The target is a phasin protein from Acetobacteraceae: MTHDFTPVPAGELVERLPASLQAAALNLHSQFRTFFLTVKDYRAAGQHGIARANARQADARMRDLETMVMTTFRADGPEIEALNWARRNEGKVRS

The starting antibody Fv, numbered sequentially along its heavy (H:) and light (L:) chains, is: VH: EVQLVQSGAEVKKPGESLKISCKGSGYTFTDYRIGWVRQMPGKGLEWMGIIKPELGLTRYSPSFQGQVTISADKSITTAYLQWSSLKASDTAMYYCARYGDYGDDEPTLLWGQGTLVTVSS VL: DIVMTQTPLSSPVTLGQPASISCRSSQNLEGYAGLPRLSWLQQRPGQPPRLLIYEADERYSGVPDRFSGSGAGTDFTLKISRVEAEDVGVYYCMQDLGTTITFGGGTKVEIK

Structure prediction before any mutation:
């Protein structure tokens, strides 16, 4: 029988990690934000090659954070559900 | 020159242990992930798992979880794939691949030359 | 896991003629910041695979321009505009969006 749970917001995921991993997780998330916001600016300016390079860097940081979350939490837990939701919804470029 | 050089072919019997290696050179080893891929004779590619050497973090395909161990030694820039007890069905070509795009203008997926493992009684 | 389905399984082609290979995923492959997480690999007989196309449509350095990728979402295509003898081999699509990496079943390109 499955139980109800509320997905954890992406920012709160870092706070749920073991203390030994939190600094690395914060750094990855901060780097993601920096690269992701840069993507929007370069796309708005029509510089699509540079935007794509920055998108690649943003994606890489979030994949490292994914790995950290996936090795830490239960496969069926709210932290993994929050990660899956974020993968589907956060960091998407709106057309 | 970026290279992944794998250990040589192996002929083993069922029940024996085995550890094969993949040495990376020509790049910063800890900036990239190393994955392992199985190719059974005449078959396609199967992803086994991946390691991020900087953090020591691994992920396994569900099909291989608990069946093999992936590890790395940063000091000699080498990744490993290890079985505690080989089965005849482990007979295959095994590739390592460097996966990642950190700091590069262009992402890469570079492959080792392969290690043929033959397990027969 | 994300299932990757390739068609055709075999593509016998006359030298100089085009080839087209389809890959369909069970889930949308758009990654963070909009990157399509789809690659195409070539495996020549007796060789390890090599990267041809990344991010669905970006040709890797050194890959001839007769190779092109297209598609988005769940449907992707690799085209070879004029097949040469050196293009014989098996082609795989690969996704790296999900929690695991998965490959298509492969498409054998051969000269008839």
């Amino acid at each position: 029988m499955t139980h109800d749970f509320t997905p954890v917001p992406a920012g709160e995921l870092v706070e749920r990690l073991p203390a030994s991993l939190q600094a690395a997780a914060l750094n990855l998330h901060s780097q993601f934000r920096t690269f992701f916001l840069t993507v929007k600016d370069y796309r708005a300016a029509g510089q699509h090659g540079i935007a794509r390079a920055n998108a690649r860097q943003a994606d890489a940081r979030m994949r490292d954070l994914e790995t950290m979350v996936m090795t830490t939490f239960r496969a069926d837990g709210p932290e993994i559900e929050a990660l899956n939701w974020a993968r589907r919804n956060e960091g998407k470029v709106r057309s | 020159e970026v290279q992944l050089v794998q250990s040589g072919a192996e002929v083993k019997k069922p029940g024996e242990s085995l550890k094969i290696s993949c040495k990376g050179s020509g790049y910063t080893f800890t900036d990239y992930r190393i994955g392992w891929v199985r190719q059974m004779p005449g078959k396609g590619l199967e992803w086994m798992g991946i390691i991020k050497p900087e953090l020591g973090l691994t992920r396994y395909s569900p099909s291989f979880q608990g069946q093999v161990t992936i590890s790395a030694d940063k000091s000699i820039t080498t990744a490993y794939l290890q079985w505690s007890s080989l089965k005849a069905s482990d007979t295959a070509m095994y590739y390592c691949a460097r996966y990642g795009d950190y700091g590069d203008d262009e992402p890469t997926l570079l492959w080792g030359q392969g290690t043929l493992v033959t397990v027969s009684s | 896991d994300i299932v990757m389905t390739q068609t055709p399984l075999s593509s016998p082609v006359t030298l100089g003629q085009p080839a087209s290979i389809s890959c369909r995923s069970s889930q949308n492959l758009e990654g963070y910041a909009g990157l399509p997480r789809l690659s195409w690999l070539q495996q020549r007989p007796g060789q390890p695979p090599r990267l041809l196309i990344y991010e669905a449509d970006e040709r890797y350095s050194g890959v001839p321009d007769r190779f092109s990728g297209s598609g988005a979402g769940t449907d992707f295509t690799l085209k070879i505009s004029r097949v040469e003898a050196e293009d014989v081999g098996v082609y795989y699509c690969m996704q790296d969006l999900g929690t695991t990496i998965t490959f298509g079943g492969g498409t054998k390109v051969e000269i008839k």

Every structure and every verdict on binding here comes from a prediction of the interface, not from a measurement.

Q: If L:Y54->R is made, would you expect a stronger or weaker binder?

A: Neither; predicted binding is comparable to the start, which stays in place. This framework tyrosine only grazes target R56, and arginine sets a like charge beside it. New salt bridges from H:D104 and L:E58 to R56 may offset the repulsion.

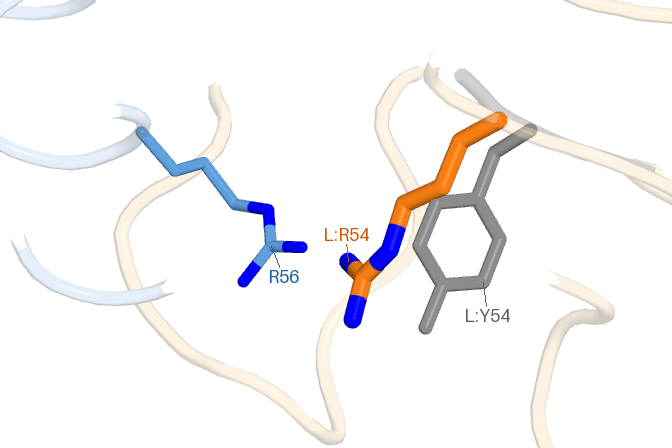
L:Y54->R beside target R56, with the old side chain gray, the new one orange and target residues blue. Throughout, dashed lines are the polar contacts of just the one model drawn; the text goes by what most predictions agree on, which may be fewer bonds.

Q: Does H:R33->F hurt or help predicted binding?

A: Neither, so it is not kept. In CDR-H1, phenylalanine removes a positive charge near target R63 and rests against target D64 and T67. However, L:D96 loses its salt bridge to R63 and H:Y102 leaves target A60, perhaps cancelling any benefit.

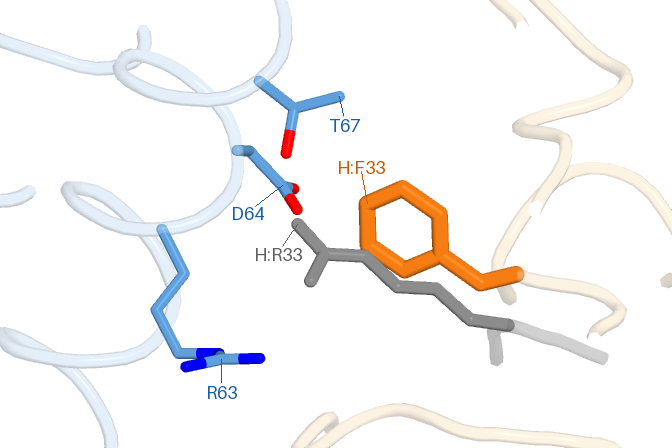
H:R33->F with target R63, D64 and T67.

Q: Is H:E106->R likely to make the binder stickier?

A: No, predicted binding is unchanged, and the start remains the best design so far. This CDR-H3 glutamate has no lasting contact, and arginine merely brushes target R56, so the position probably lies too far out for its charge to matter.

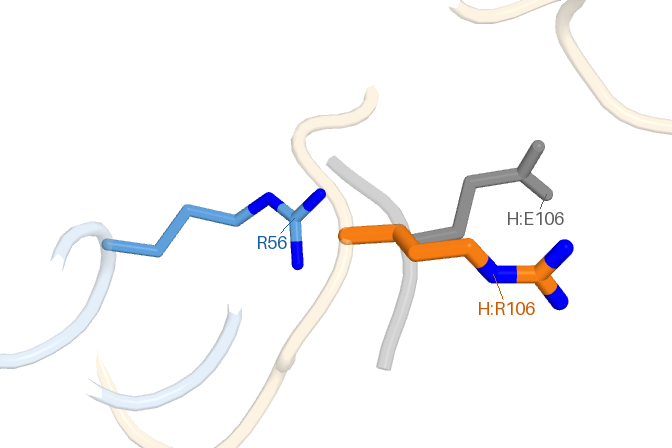
H:E106->R near target R56.

Q: Is predicted binding preserved, improved or reduced following L:Y54->F?

A: Preserved, and tyrosine stays. With or without its hydroxyl, the ring only skims target R56. Together with the arginine mutant, this suggests a tolerant position at the rim.

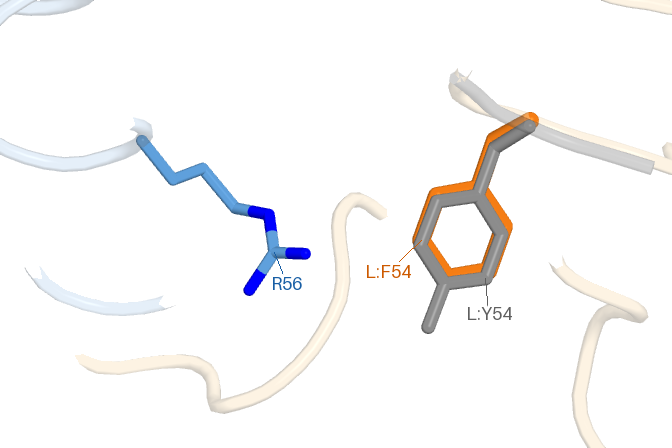
L:Y54->F near target R56.

Q: With H:R33->Y, would you call the result a stronger or weaker binder?

A: Stronger, by prediction, and it becomes the best design so far. Where arginine puts a like charge near target R63, tyrosine lies against R63 and T67 and hydrogen bonds to target D64 and T67. A neutral ring with a polar tip may suit this patch of helix, though CDR-L1 contacts also shift, so the gain need not rest on those hydrogen bonds.

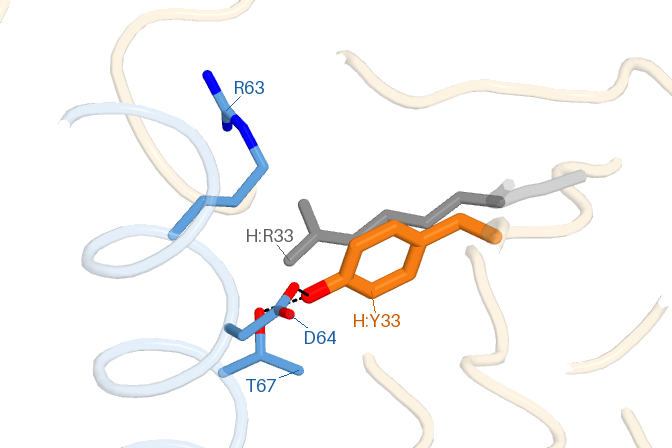
H:R33->Y with target R63, D64 and T67.

Q: Does adding L:G31->S hurt or help?

A: It helps predicted binding and is carried forward. The CDR-L1 glycine hardly reaches target D59 and E90, whereas serine hydrogen bonds to D59. The backbones of L:Y32 and L:A33 give up their bonds to that aspartate, suggesting that a small hydroxyl is the better partner for it.

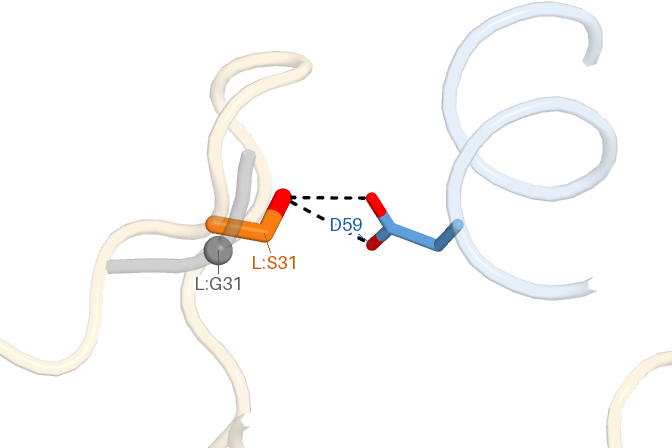
L:G31->S beside target D59.

Q: Is H:G103->R likely to tighten the binder's hold?

A: No, predicted binding matches the best design so far, and glycine stays. This CDR-H3 glycine grazes target Q57, while arginine finds no steady partner. Nearby, H:Y102 replaces H:P107 against target R56, apparently an even trade.

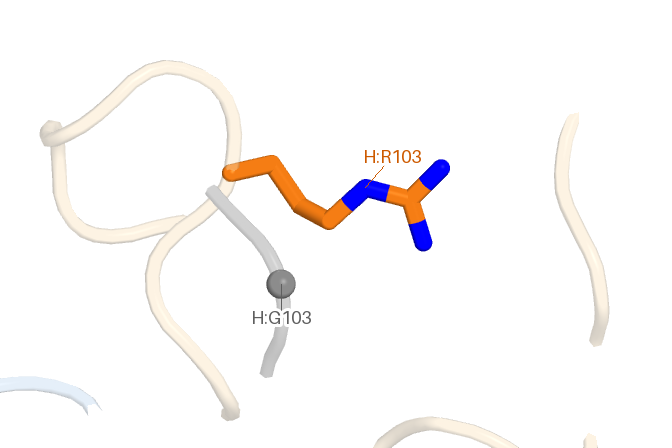
H:G103->R, with the old binder laid onto the new pose and no target residue close enough to draw.

Q: Following H:R59->V and L:T99->N together, is binding preserved, improved or reduced?

A: Improved in the prediction, and both mutations join the best design so far. In CDR-H2, arginine lies against target M70 and T71; valine keeps only M70, a natural partner for a nonpolar side chain. In CDR-L3, threonine rests on target E66 and T67, whereas asparagine hydrogen bonds to T67 and the backbone of target R63 and also meets M70. H:L55 gains contact with target M68, and L:Q27 with target R88. Neither mutation is tried alone, so the credit cannot be divided.

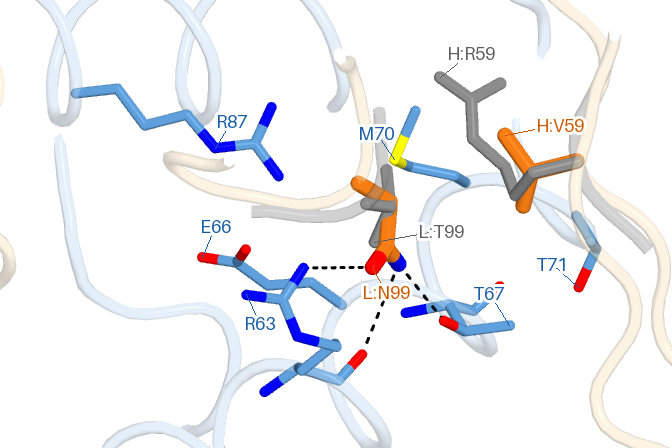
L:T99->N and H:R59->V with target R63, E66, T67, M70, T71 and R87.

Q: Would H:K52->R give a stronger or weaker binder?

A: Neither in the model, so lysine stays. Both residues form a salt bridge from CDR-H2 to target D64. Arginine adds some packing there, but the charge pairing they share is probably what counts.

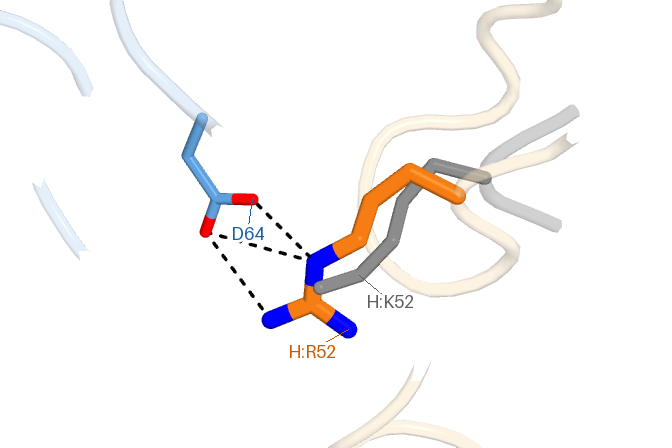
H:K52->R beside target D64.

Q: Does H:Y33->D hurt or help predicted binding?

A: Neither, and tyrosine is retained. Aspartate gives up the ring's packing and hydrogen bonds around target R63, D64 and T67, and brings a like charge near D64. H:K52 and H:V59 move against T67, but the contacts do not really explain why so much loss costs so little.

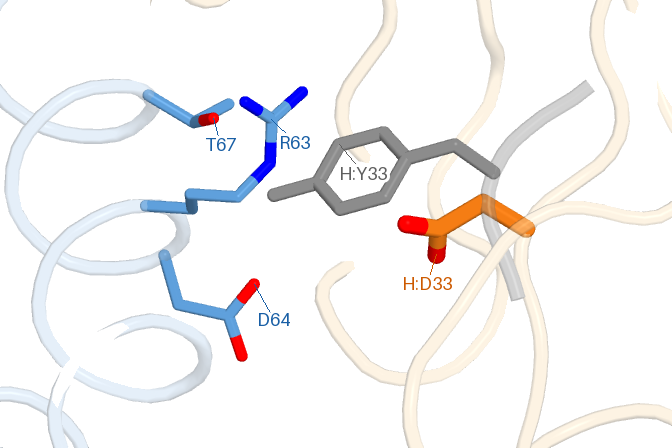
H:Y33->D with target R63, D64 and T67.

Q: Is L:R37->G likely to make the binder stickier?

A: No, it is predicted to be less sticky and is dropped. This CDR-L1 arginine forms a salt bridge with target D59, while glycine contacts nothing. The bridge from L:D96 to target R63 also goes. Arginine thus seems worth keeping even with the positive R63 close by.

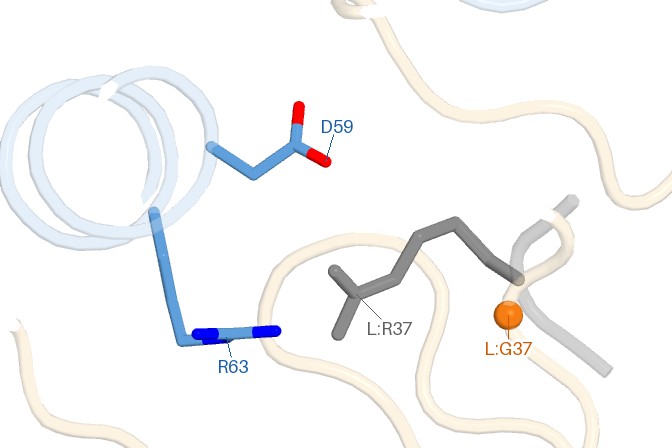
L:R37->G with target D59 and R63.

Q: Is predicted binding preserved, improved or reduced following H:V59->D and H:Y99->G?

A: Greatly reduced, and neither is kept. Aspartate still meets target M70, but puts a charge against a nonpolar side chain. In CDR-H3, glycine removes the tyrosine's packing and hydrogen bond with target R63. This mutant alone cannot tell us which change does the damage.

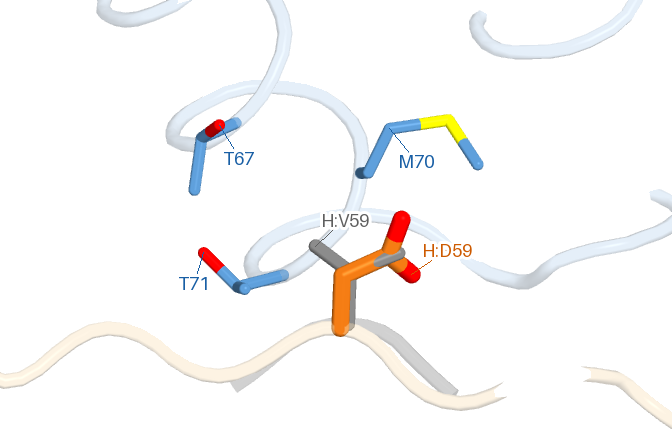
H:V59->D with target T67, M70 and T71.

Q: If L:L35->G is made, is the result a stronger or weaker binder?

A: Far weaker, by prediction, so leucine stays. From CDR-L1 it lies across target R52, A55 and R56, and glycine loses all of that. Leucine probably fills a nonpolar patch formed by the alanine and the hydrocarbon stems of the arginines.

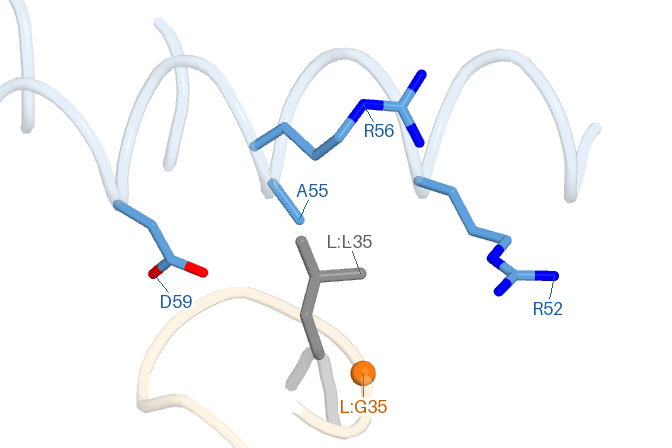
L:L35->G with target R52, A55, R56 and D59.

Q: Does H:Y99->G on its own hurt or help?

A: Neither; predicted binding holds, and the design keeps its tyrosine. The packing and hydrogen bond to target R63 vanish, while L:N99 gains packing against target T67. The double mutant's large loss therefore points to H:V59->D, either alone or in combination with the missing ring.

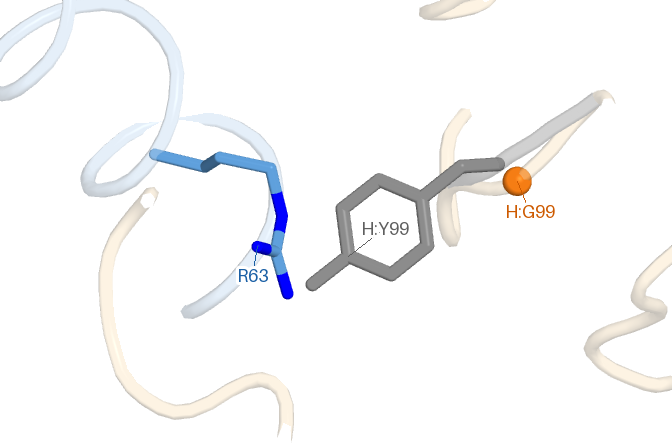
H:Y99->G beside target R63.

Q: Is H:L55->V likely to make a stickier binder?

A: No, modelled binding is unchanged, and the mutation is set aside. The CDR-H2 leucine touches target M68, which the shorter valine does not reach. That hydrophobic contact appears dispensable.

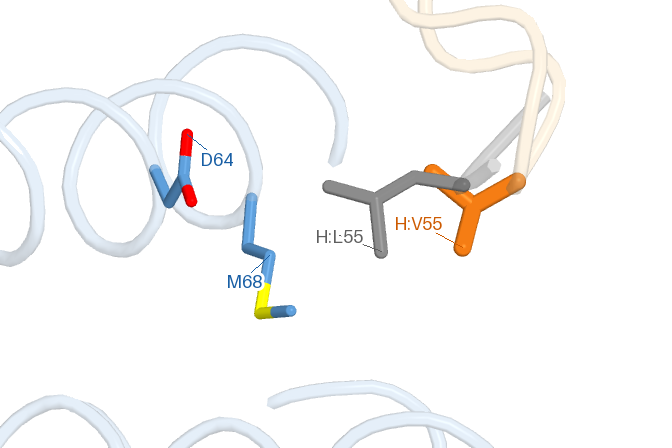
H:L55->V with target D64 and M68.

Q: After H:D104->E and L:E55->H, is predicted binding preserved, improved or reduced?

A: Preserved, and neither is carried forward. In CDR-H3, aspartate grazes target Q57, while glutamate bonds through its backbone to target R56. In CDR-L2, histidine loses the glutamate's salt bridges to target R52 and R56, but keeps the backbone bond to R52 and leans on R56. The gains may balance the losses.

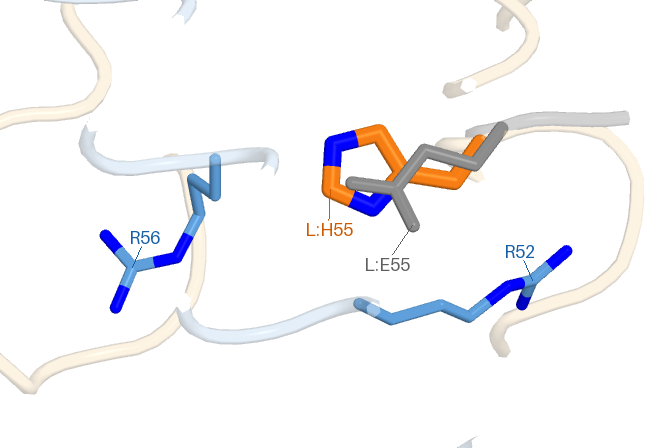
L:E55->H with target R52 and R56.

Q: Would you expect L:G98->D to give a stronger or weaker binder?

A: Neither; the prediction is comparable, and glycine stays. This CDR-L3 position exchanges a backbone hydrogen bond to target R63 for packing and a salt bridge with target R87. The new charge pair seems only to replace what is lost.

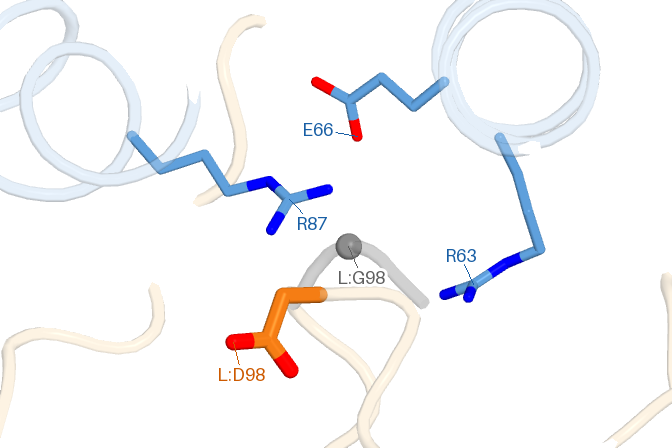
L:G98->D with target R63, E66 and R87.

Q: Do H:Y33->F and H:D105->S together hurt or help predicted binding?

A: Neither, so they are not adopted. Phenylalanine still lies against target R63 and T67 but lacks the hydroxyl's hydrogen bonds. In CDR-H3, serine only brushes target R56, to which the aspartate's backbone bonds. As with H:Y33->D, the tyrosine's hydrogen bonds look dispensable in this background.

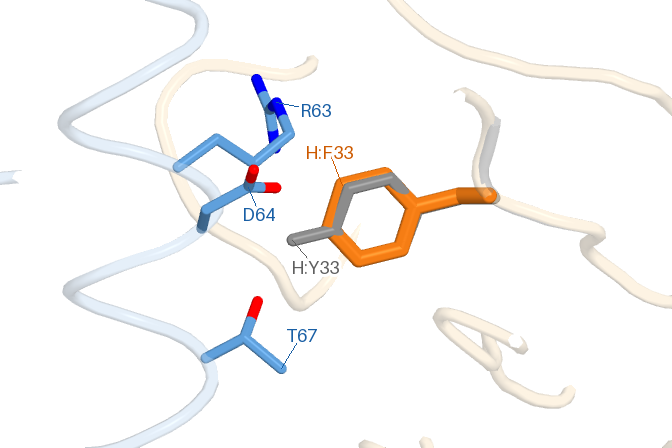
H:Y33->F with target R63, D64 and T67.

The best design overall carries H:R33->Y, H:R59->V, L:G31->S and L:T99->N, and is predicted to bind far better than the start, with a confidently modelled interface: VH: EVQLVQSGAEVKKPGESLKISCKGSGYTFTDYYIGWVRQMPGKGLEWMGIIKPELGLTVYSPSFQGQVTISADKSITTAYLQWSSLKASDTAMYYCARYGDYGDDEPTLLWGQGTLVTVSS VL: DIVMTQTPLSSPVTLGQPASISCRSSQNLESYAGLPRLSWLQQRPGQPPRLLIYEADERYSGVPDRFSGSGAGTDFTLKISRVEAEDVGVYYCMQDLGNTITFGGGTKVEIK

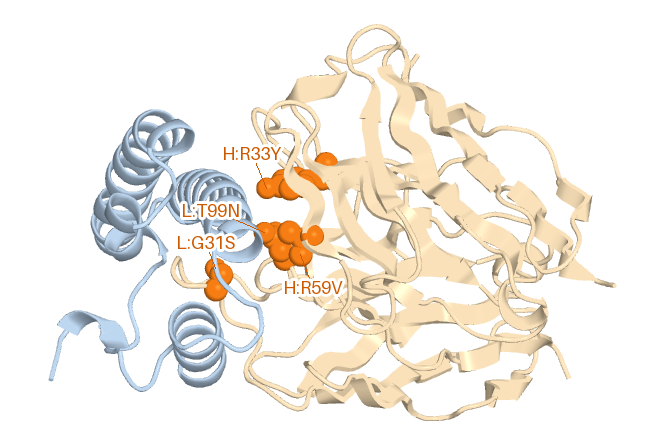
The final complex, with the target pale blue, the binder pale orange and side chains that differ from the start as orange spheres.

What, then, does this target want? The predictions most clearly favor a CDR-L1 that grips the target helix from R52 to D59: a hydrophobic side chain at L:35, with a positive charge at L:37 and a small hydrogen bond donor at L:31 both facing target D59. Farther along, they favor valine at H:59 together with asparagine at L:99, around target T67 and M70. Tyrosine is preferred to arginine at H:33, although the improved design tolerates other residues there. Either lysine or arginine at H:52 pairs with target D64.

The predictions argue against cutting L:L35 or L:R37 down to glycine, and probably against an acid at H:59 beside target M70. They give no reward for extra charges at L:54, L:98 or H:103, or for reversing the charge at H:106.